Engineer: The target is mitochondrial glutaredoxin-2: MGGTVSDEVKLMVKNEIESHKVMVFSKTTCPYCVMAKNALKDAGVPYEVMELDQRSDGGQIQQVLQDITGASTVPRVFINGKCIGGGTETKAMQKNGQLLKLFQA
The starting antibody Fv, with heavy (HC) and light (LC) chains each numbered sequentially, is: VH: EVKLVESGGDLVKPGGSLKLSCAASGFTSDDDFLSWVRQTPDKRLEWVATIIQSDGSTYYPDSVKGRFTISRDNAKNTLYLQMSSLKSEDTAMYYCARLEYTPDELTNYWGQGTTVTVSS VL: DIELTQSPSSLTVTAGEKVTMSCKSSQSLEADGDDIKALTWYQQKPGQPPKLLIYWGDKRASGVPDRFTGSGSGRDFTLTISSVQAEDLAVYYCQNDLEVFQTFGAGTKLELK

Predicted complex (target, then binder):
Amino acid sequence: MGGTVSDEVKLMVKNEIESHKVMVFSKTTCPYCVMAKNALKDAGVPYEVMELDQRSDGGQIQQVLQDITGASTVPRVFINGKCIGGGTETKAMQKNGQLLKLFQA
Amino acid sequence: EVKLVESGGDLVKPGGSLKLSCAASGFTSDDDFLSWVRQTPDKRLEWVATIIQSDGSTYYPDSVKGRFTISRDNAKNTLYLQMSSLKSEDTAMYYCARLEYTPDELTNYWGQGTTVTVSS
Amino acid sequence: DIELTQSPSSLTVTAGEKVTMSCKSSQSLEADGDDIKALTWYQQKPGQPPKLLIYWGDKRASGVPDRFTGSGSGRDFTLTISSVQAEDLAVYYCQNDLEVFQTFGAGTKLELK
């Protein structure tokens, strides 16, 4: 985790969450991130993704996610600006049909 | 039932090449991770390669990067490990493994292994 | 890389005894919103491949007897066998599953007196 988070990073993260119907904060090497992305794909739900392991500010972004959601881990999945959880939550919602319903709401 | 069977282990000289196969039963899920893990003579376990089923991305530790290539043939349900520039420290029992993630559980299947010996 | 340190390296016990072994991680293994402890335990009997024993820190894999208990969080994890049976003689390995880059502990060998 990085130190003090810049106002620019805070604003950028909030803008990404608000400007995309489905936003996924992810790392390419994370199995639970793979699960989340596959669940969205299998449900036919388009999503935007930010791969934090490919960014220099990834640690700051995780700190902002901690402040917003209470968890700094990836994945963090947002639908309509609300965090729905991580990979296991997203997959469970895909299996019970709730994921597509949240997207369509 | 999931079953994994490795083959292709052999005695090879340093600098040599060898291709391992792992025959798998059934289709894998997009969430699956398919891996090769080796066990050296001192009984240490060492991961050597992973391919992600959903997008075919591959990952290697520095110890084998550039020398080993993991691949799969989904039509044949077969995982491969192409090894080149083999060194004595590559001597091990090589296992293929299938890691399945679900929201409620993690399941991990291992084959019986195939032995690779690198010796002059 | 995440380093896993297992202790002790070996244990010799009498059947029926309680056994505890440790796996310590160089980094926290909390995952997926802190709902997952990304640590796996394997049992390997002589001449066999590793077999999944405990996943997500404290979940028993299918068919694993109740005498096996995984516990711990963060960086510190424990495997406990409440009453050792002869069939439990094996080497026990921990593994991180936080990332695709897998690492394993060196193992704890369990032997019967």
């Amino acid at each position: 985790m990085g130190g003090t988070v810049s106002d620019e990073v805070k604003l950028m993260v909030k803008n990404e969450i608000e400007s995309h119907k489905v936003m996924v904060f992810s790392k390419t090497t994370c199995p639970y991130c793979v699960m989340a992305k596959n669940a969205l794909k299998d449900a036919g739900v388009p999503y935007e993704v930010m791969e934090l392991d490919q960014r220099s500010d990834g640690g700051q972004i995780q700190q902002v996610l901690q402040d917003i959601t209470g968890a700094s881990t990836v994945p963090r999945v947002f639908i309509n600006g609300k965090c729905i959880g991580g990979g296991t939550e997203t997959k469970a919602m895909q299996k019970n049909g709730q994921l597509l319903k949240l997207f369509q709401a | 039932e999931v079953k994994l069977v490795e083959s292709g282990g052999d005695l090879v000289k340093p600098g040599g090449s060898l291709k391992l196969s792992c025959a798998a039963s059934g289709f894998t899920s997009d969430d699956d991770f398919l891996s090769w893990v080796r066990q050296t003579p001192d009984k240490r376990l060492e991961w050597v390669a992973t391919i992600i089923q959903s997008d075919g991305s591959t990952y290697y530790p520095d110890s084998v990067k550039g020398r080993f290539t993991i691949s799969r043939d989904n039509a044949k349900n077969t995982l491969y490990l192409q090894m080149s520039s083999l060194k004595s420290e590559d001597t091990a029992m090589y296992y293929c493994a299938r890691l399945e993630y679900t929201p409620d559980e993690l399941t991990n299947y291992w084959g019986q292994g195939t032995t690779v010996t690198v010796s002059s | 890389d995440i380093e896993l340190t297992q202790s002790p390296s070996s244990l010799t016990v009498t059947a029926g005894e309680k056994v505890t072994m440790s796996c310590k991680s160089s980094q926290s293994l909390e995952a997926d919103g802190d709902d997952i402890k990304a640590l796996t335990w394997y049992q390997q009997k002589p001449g066999q491949p590793p077999k999944l024993l405990i996943y997500w820190g404290d979940k028993r894999a299918s068919g694993v007897p109740d005498r096996f208990t995984g516990s711990g969080s963060g960086r510190d994890f424990t495997l406990t066998i409440s009453s050792v049976q002869a069939e439990d003689l094996a080497v026990y390995y921990c593994q991180n599953d936080l990332e695709v880059f897998q690492t394993f502990g060196a193992g704890t060998k369990l032997e019967l007196k």

Analyst: All structures and binding outcomes here are computed predictions, untested by experiment.

Engineer: The first round is LC E99N. Glu99 only grazes the target's Thr29 and Pro31. Does the mutation strengthen or weaken the predicted complex?

Analyst: It strengthens it and is carried forward. Asn99 packs against target Thr29, and LC Asp32 gains a backbone hydrogen bond with target Val74. A shorter, neutral side chain may let the neighboring loops settle.

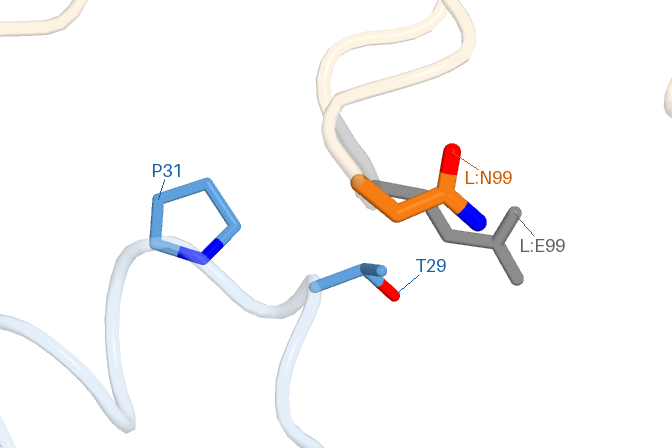
LC E99N beside target Thr29 and Pro31, with the old side chain gray, the new one orange and target residues blue. Throughout, dashed lines are the polar contacts of just the one model drawn; some don't hold up in repeat predictions, and the text doesn't count them.

Engineer: In HC F33L + LC N99F, Phe33 starts against target Pro31 and Val34, and Asn99 against Thr29. Does the variant gain or lose predicted affinity?

Analyst: It loses affinity. Phe99 still meets Thr29, but the smaller Leu33 no longer reaches Val34. LC Asp32 and Asp34 also lose hydrogen bonds to target Val74 and Thr73. Either mutation could be responsible.

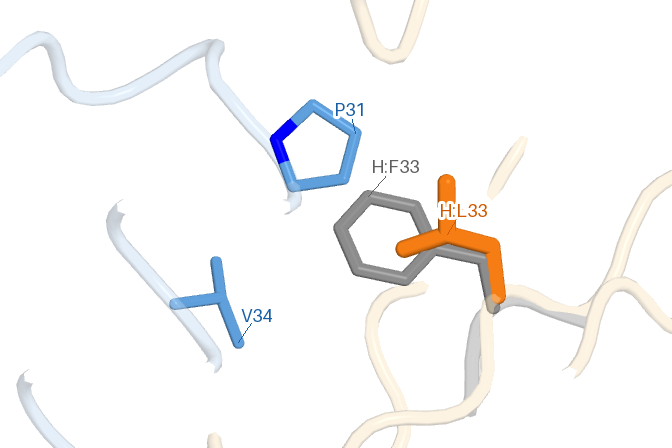
HC F33L with target Pro31 and Val34.

Engineer: Take LC N99V alone, replacing the asparagine on target Thr29. Is the modelled effect enhancing, neutral or detrimental?

Analyst: Detrimental. Val99 only brushes Thr29 and Pro31, and LC Asp32 loses its bond to target Val74. Being short and neutral seems insufficient, so asparagine's shape or polarity probably matters.

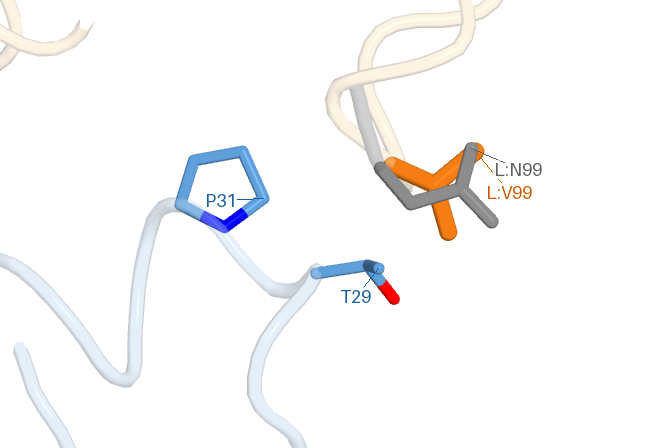
LC N99V with target Thr29 and Pro31.

Engineer: Now HC D30N + LC G33P + LC D35S. Gly33 hydrogen-bonds to target Thr73. Asp30 bonds through its backbone to target Asn38, and the two aspartates lie near the target's acidic Asp42 and Glu89, respectively. Is predicted affinity enhanced over the best design so far?

Analyst: No, it is greatly diminished, although both charge clashes go. Asn30 keeps its bond and Ser35 makes no lasting contact. Pro33 rests on target Ala71 and Arg76 but loses the Thr73 bonding. Proline has no backbone NH and restricts loop shape, making it a plausible culprit.

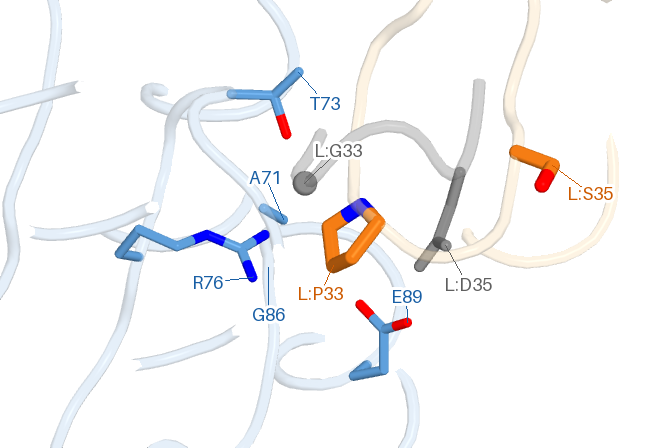
LC G33P + LC D35S with target Ala71, Thr73, Arg76 and Glu89.

Engineer: In LC D32Q + LC W56F, Asp32 starts against target Tyr32 and Gly86, hydrogen-bonding to Val74, Gly87 and Thr88. Trp56 hydrogen-bonds to that tyrosine. Is predicted binding strength sacrificed?

Analyst: Yes, heavily. Gln32 keeps the tyrosine contact but trades that network for a backbone bond to target Thr73. Phe56 touches the tyrosine but lacks tryptophan's NH donor. Both losses may contribute.

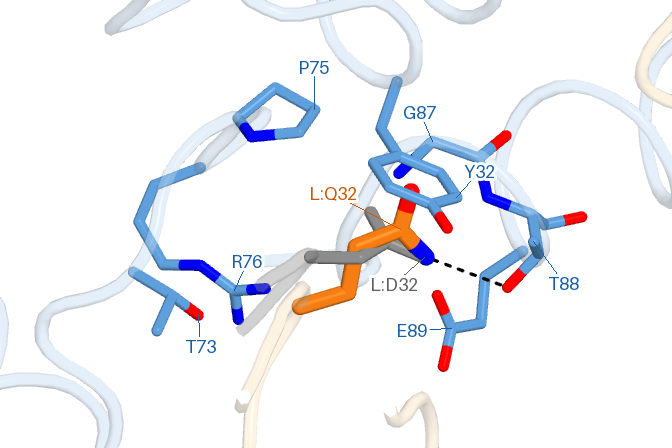
LC D32Q with target Tyr32, Thr73, Gly87 and Thr88.

Engineer: Next is HC P103D + LC D34M. Pro103 lies against target Thr88, Lys91 and Ala92, while Asp34 touches Ala71 and hydrogen-bonds to Thr73. Is this predicted to strengthen or weaken binding?

Analyst: It is predicted to weaken it. Asp103 adds a salt bridge to target Lys95, but Met34 merely skims Gly70 and Thr73. The lost hydrogen bonds may outweigh the new charge pair.

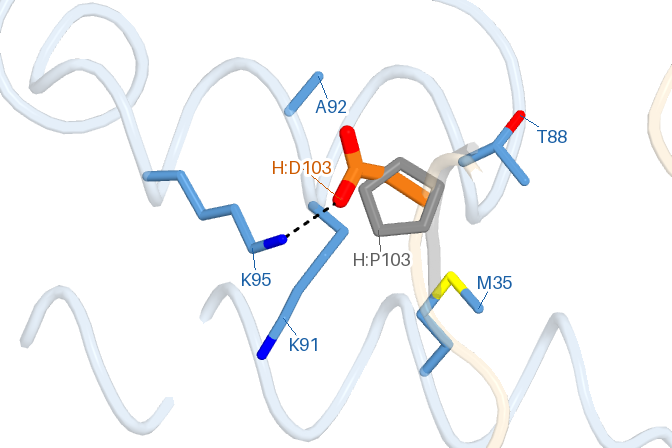
HC P103D with target Thr88, Lys91, Ala92 and Lys95.

Engineer: For HC D55N + LC E30L, Asp55 has no stable target contact and Glu30 just grazes target Thr73. Is the modelled complex stronger or weaker?

Analyst: Stronger, and both mutations are kept. Neither new residue engages the target more closely, though LC Asp34 now packs against target Ser72. The contacts leave the gain largely unexplained.

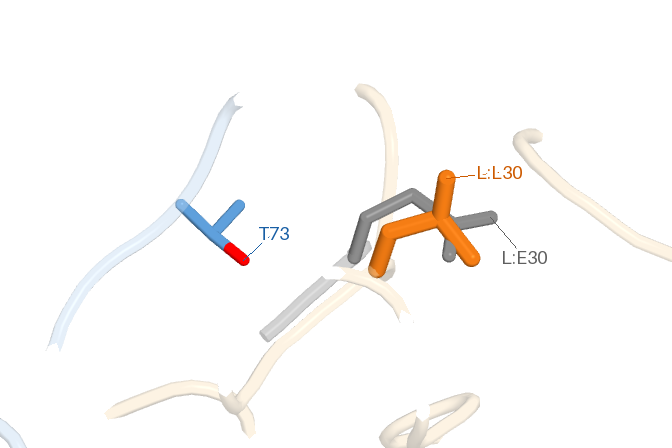
LC E30L with target Thr73.

Engineer: LC D32H alone replaces the aspartate bonded to target Val74, Gly87 and Thr88, near Glu89. Does predicted affinity rise or fall?

Analyst: It falls sharply. His32 retains only packing against target Tyr32, and LC Gly33 loses its bond to target Thr73. Gly87 and Thr88 begin a helix, where exposed backbone NH groups typically welcome a carboxylate. That likely matters more than repulsion from Glu89.

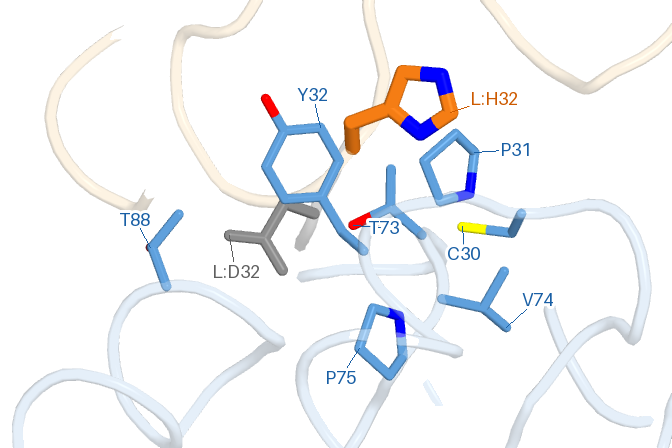
LC D32H with target Tyr32, Thr73, Val74 and Thr88.

Engineer: Consider HC F33W + HC S54N + HC T102V. Phe33 covers target Pro31 and Val34. Ser54 lightly touches the target's Val34 and Asn38, and Thr102 its Met35 and Thr88. How would you classify the predicted effect?

Analyst: Strongly detrimental. Trp33 keeps both contacts, Asn54 packs against Asn38, and Val102 grazes Met35. HC Asp31 and Pro103 lose packing on target Met35 and Thr88, respectively. Extra bulk might shift the heavy chain, but the contacts hardly explain so large a drop.

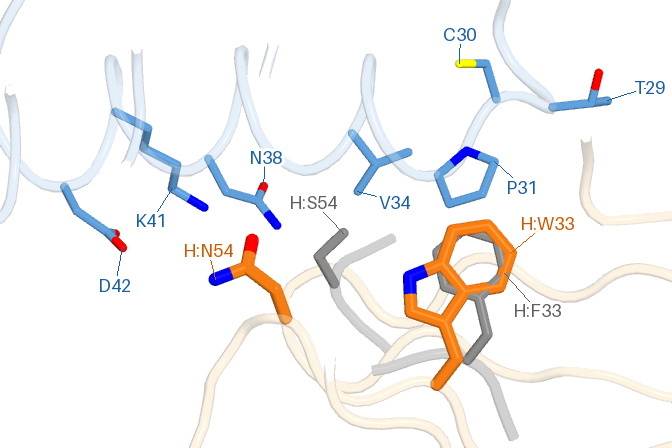
HC F33W + HC S54N with target Pro31, Val34 and Asn38.

Engineer: LC V100A trims a valine that packs against target Thr29 and shares a backbone hydrogen bond with it. Does predicted affinity exceed that of the best design so far?

Analyst: No, it is comparable, so valine stays. Ala100 preserves both interactions, suggesting the backbone does most of the work here.

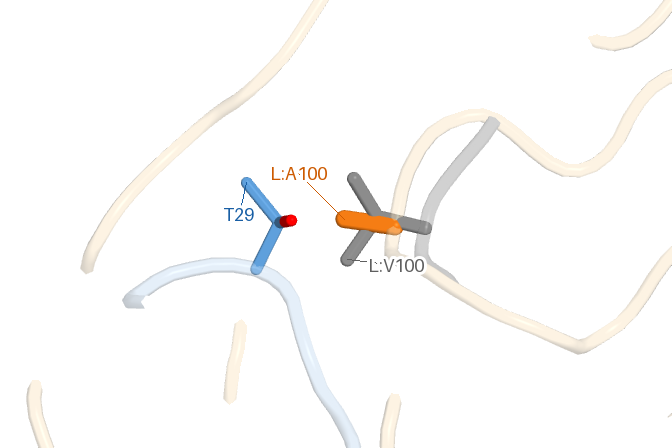
LC V100A with target Thr29.

Engineer: Then HC P103F + LC D32E + LC D35N. Pro103 contacts target Thr88, Lys91 and Ala92, Asp32 holds its hydrogen-bond network, and Asp35 sits near target Glu89. Does this cost predicted binding strength?

Analyst: Yes, it does. Phe103 also reaches target Lys95, and Asn35 only skirts Glu89. Glu32 keeps the bonds to target Gly87 and Thr88 but loses the one to Val74. Its extra length may displace the loop, though this round cannot isolate that.

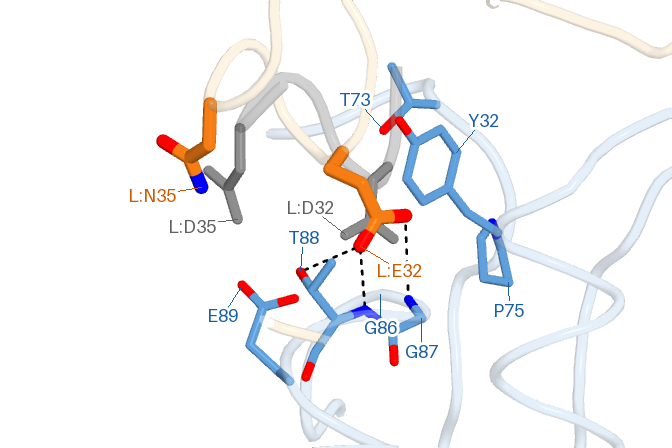
LC D32E + LC D35N with target Tyr32, Gly87, Thr88 and Glu89.

Engineer: In LC D35K + LC A61H + LC L98V, Asp35 starts near target Glu89, Ala61 has no regular target contact, and Leu98 brushes target Pro31. Is stronger or weaker binding expected?

Analyst: Stronger binding is expected, and all three are carried forward. Lys35 packs against Glu89 and forms a salt bridge, while His61 and Val98 add no contacts. Turning repulsion into attraction is the likeliest explanation, although lysine is not tried alone.

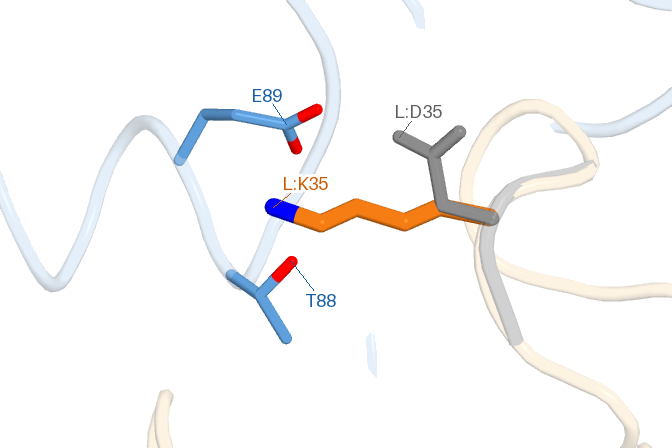
LC D35K with target Thr88 and Glu89.

Engineer: For HC Y59M + LC G33P + LC F101Y, Tyr59 and Phe101 both rest on target Thr29, and Gly33 bonds to Thr73. Does the predicted complex strengthen or weaken?

Analyst: It weakens greatly. Tyr101 holds Thr29, but Met59 scarcely reaches it. Pro33 contacts target Ala71, Arg76 and Gly86 and again drops the Thr73 bond, while LC Asp32 loses its Val74 bond. The repeat adds to the suspicion against proline.

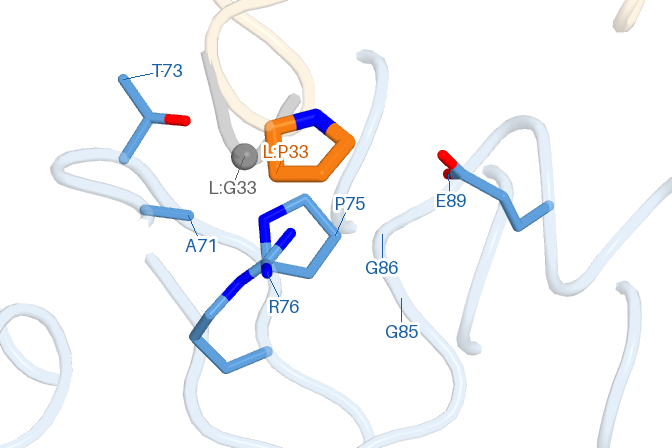
LC G33P with target Ala71, Thr73, Arg76 and Gly86.

Engineer: What about LC I36T + LC N99H + LC V100L? Ile36 packs against target Tyr32, and the other two against Thr29. Is modelled affinity gained or lost?

Analyst: Lost. Those contacts persist and Leu100 also reaches target Pro31, though HC Pro103 slips off target Thr88. The contacts offer no clear cause.

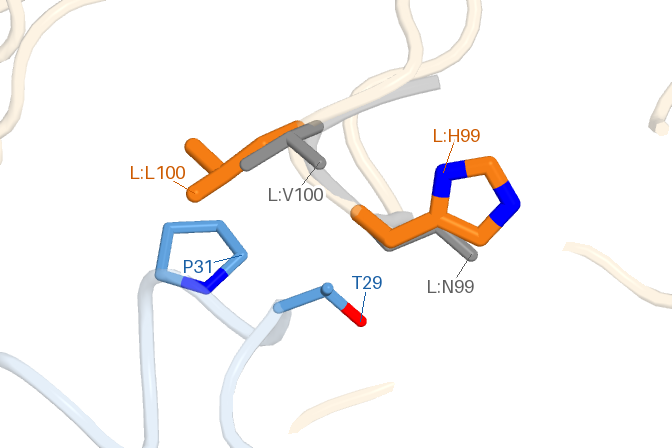
LC V100L + LC N99H with target Thr29 and Pro31.

Engineer: In HC S54G + HC P103G + LC G33A, Ser54 starts out grazing target Val34 and Asn38, Pro103 lies along Thr88, Lys91, Ala92 and Lys95, and Gly33 bonds to Thr73. Is the predicted effect enhancing, neutral or detrimental?

Analyst: Detrimental. Ala33 keeps the bond and adds contact with target Arg76, but Gly54 loses touch and Gly103 only skims the target. Giving up proline's packing and rigidity may be the main cost.

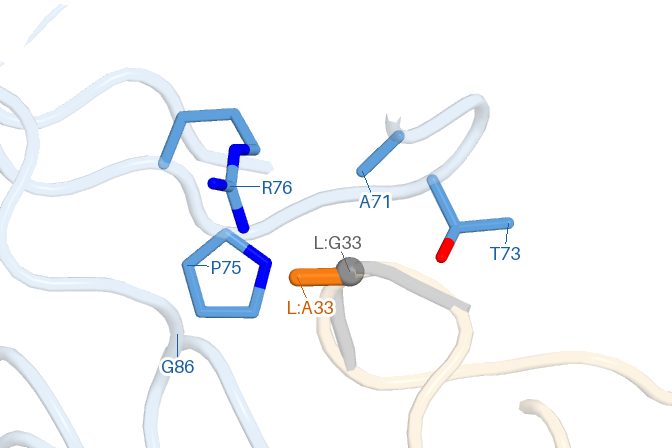
LC G33A with target Thr73 and Arg76.

Engineer: Which design comes out best overall?

Analyst: The one carrying HC D55N + LC E30L + LC D35K + LC A61H + LC L98V + LC E99N. It is predicted to bind far better than the start, with a confidently modelled interface.
Its sequence is: VH: EVKLVESGGDLVKPGGSLKLSCAASGFTSDDDFLSWVRQTPDKRLEWVATIIQSNGSTYYPDSVKGRFTISRDNAKNTLYLQMSSLKSEDTAMYYCARLEYTPDELTNYWGQGTTVTVSS VL: DIELTQSPSSLTVTAGEKVTMSCKSSQSLLADGDKIKALTWYQQKPGQPPKLLIYWGDKRHSGVPDRFTGSGSGRDFTLTISSVQAEDLAVYYCQNDVNVFQTFGAGTKLELK

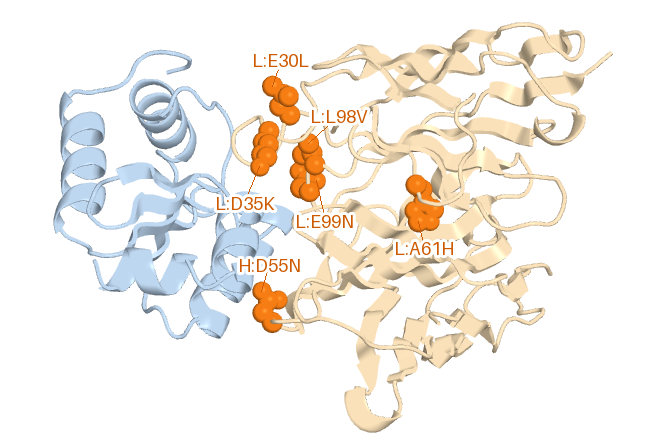
The final complex, with the target pale blue, the binder pale orange and side chains that differ from the start as orange spheres.

Engineer: What does this target want from a binder?

Analyst: The predictions favor a closely fitted first light-chain loop. LC Asp32 supplies a short carboxylate for target Gly87 and Thr88, plus a backbone bond to Val74 that many weaker variants lose. LC Gly33 and Asp34 hydrogen-bond along target Ser72 and Thr73, and LC Lys35 offers a positive charge to target Glu89.

Around that loop, LC Ile36, LC Trp56 and HC Tyr101 surround target Tyr32. Target Thr29 takes the small polar LC Asn99, the backbone of LC Val100, where alanine also serves, and the rings of HC Tyr59 and LC Phe101. HC Phe33 covers target Pro31 and Val34, HC Asp31 pairs with target Lys91, and the compact HC Pro103 lies along the same helix.

The predictions argue against replacing LC Asp32 or Asn99 and, less directly, against proline at LC position 33 or changes to HC Phe33 and Pro103. They do not favor extra packing or charge relief that comes at the cost of the light-chain loop's hydrogen bonds.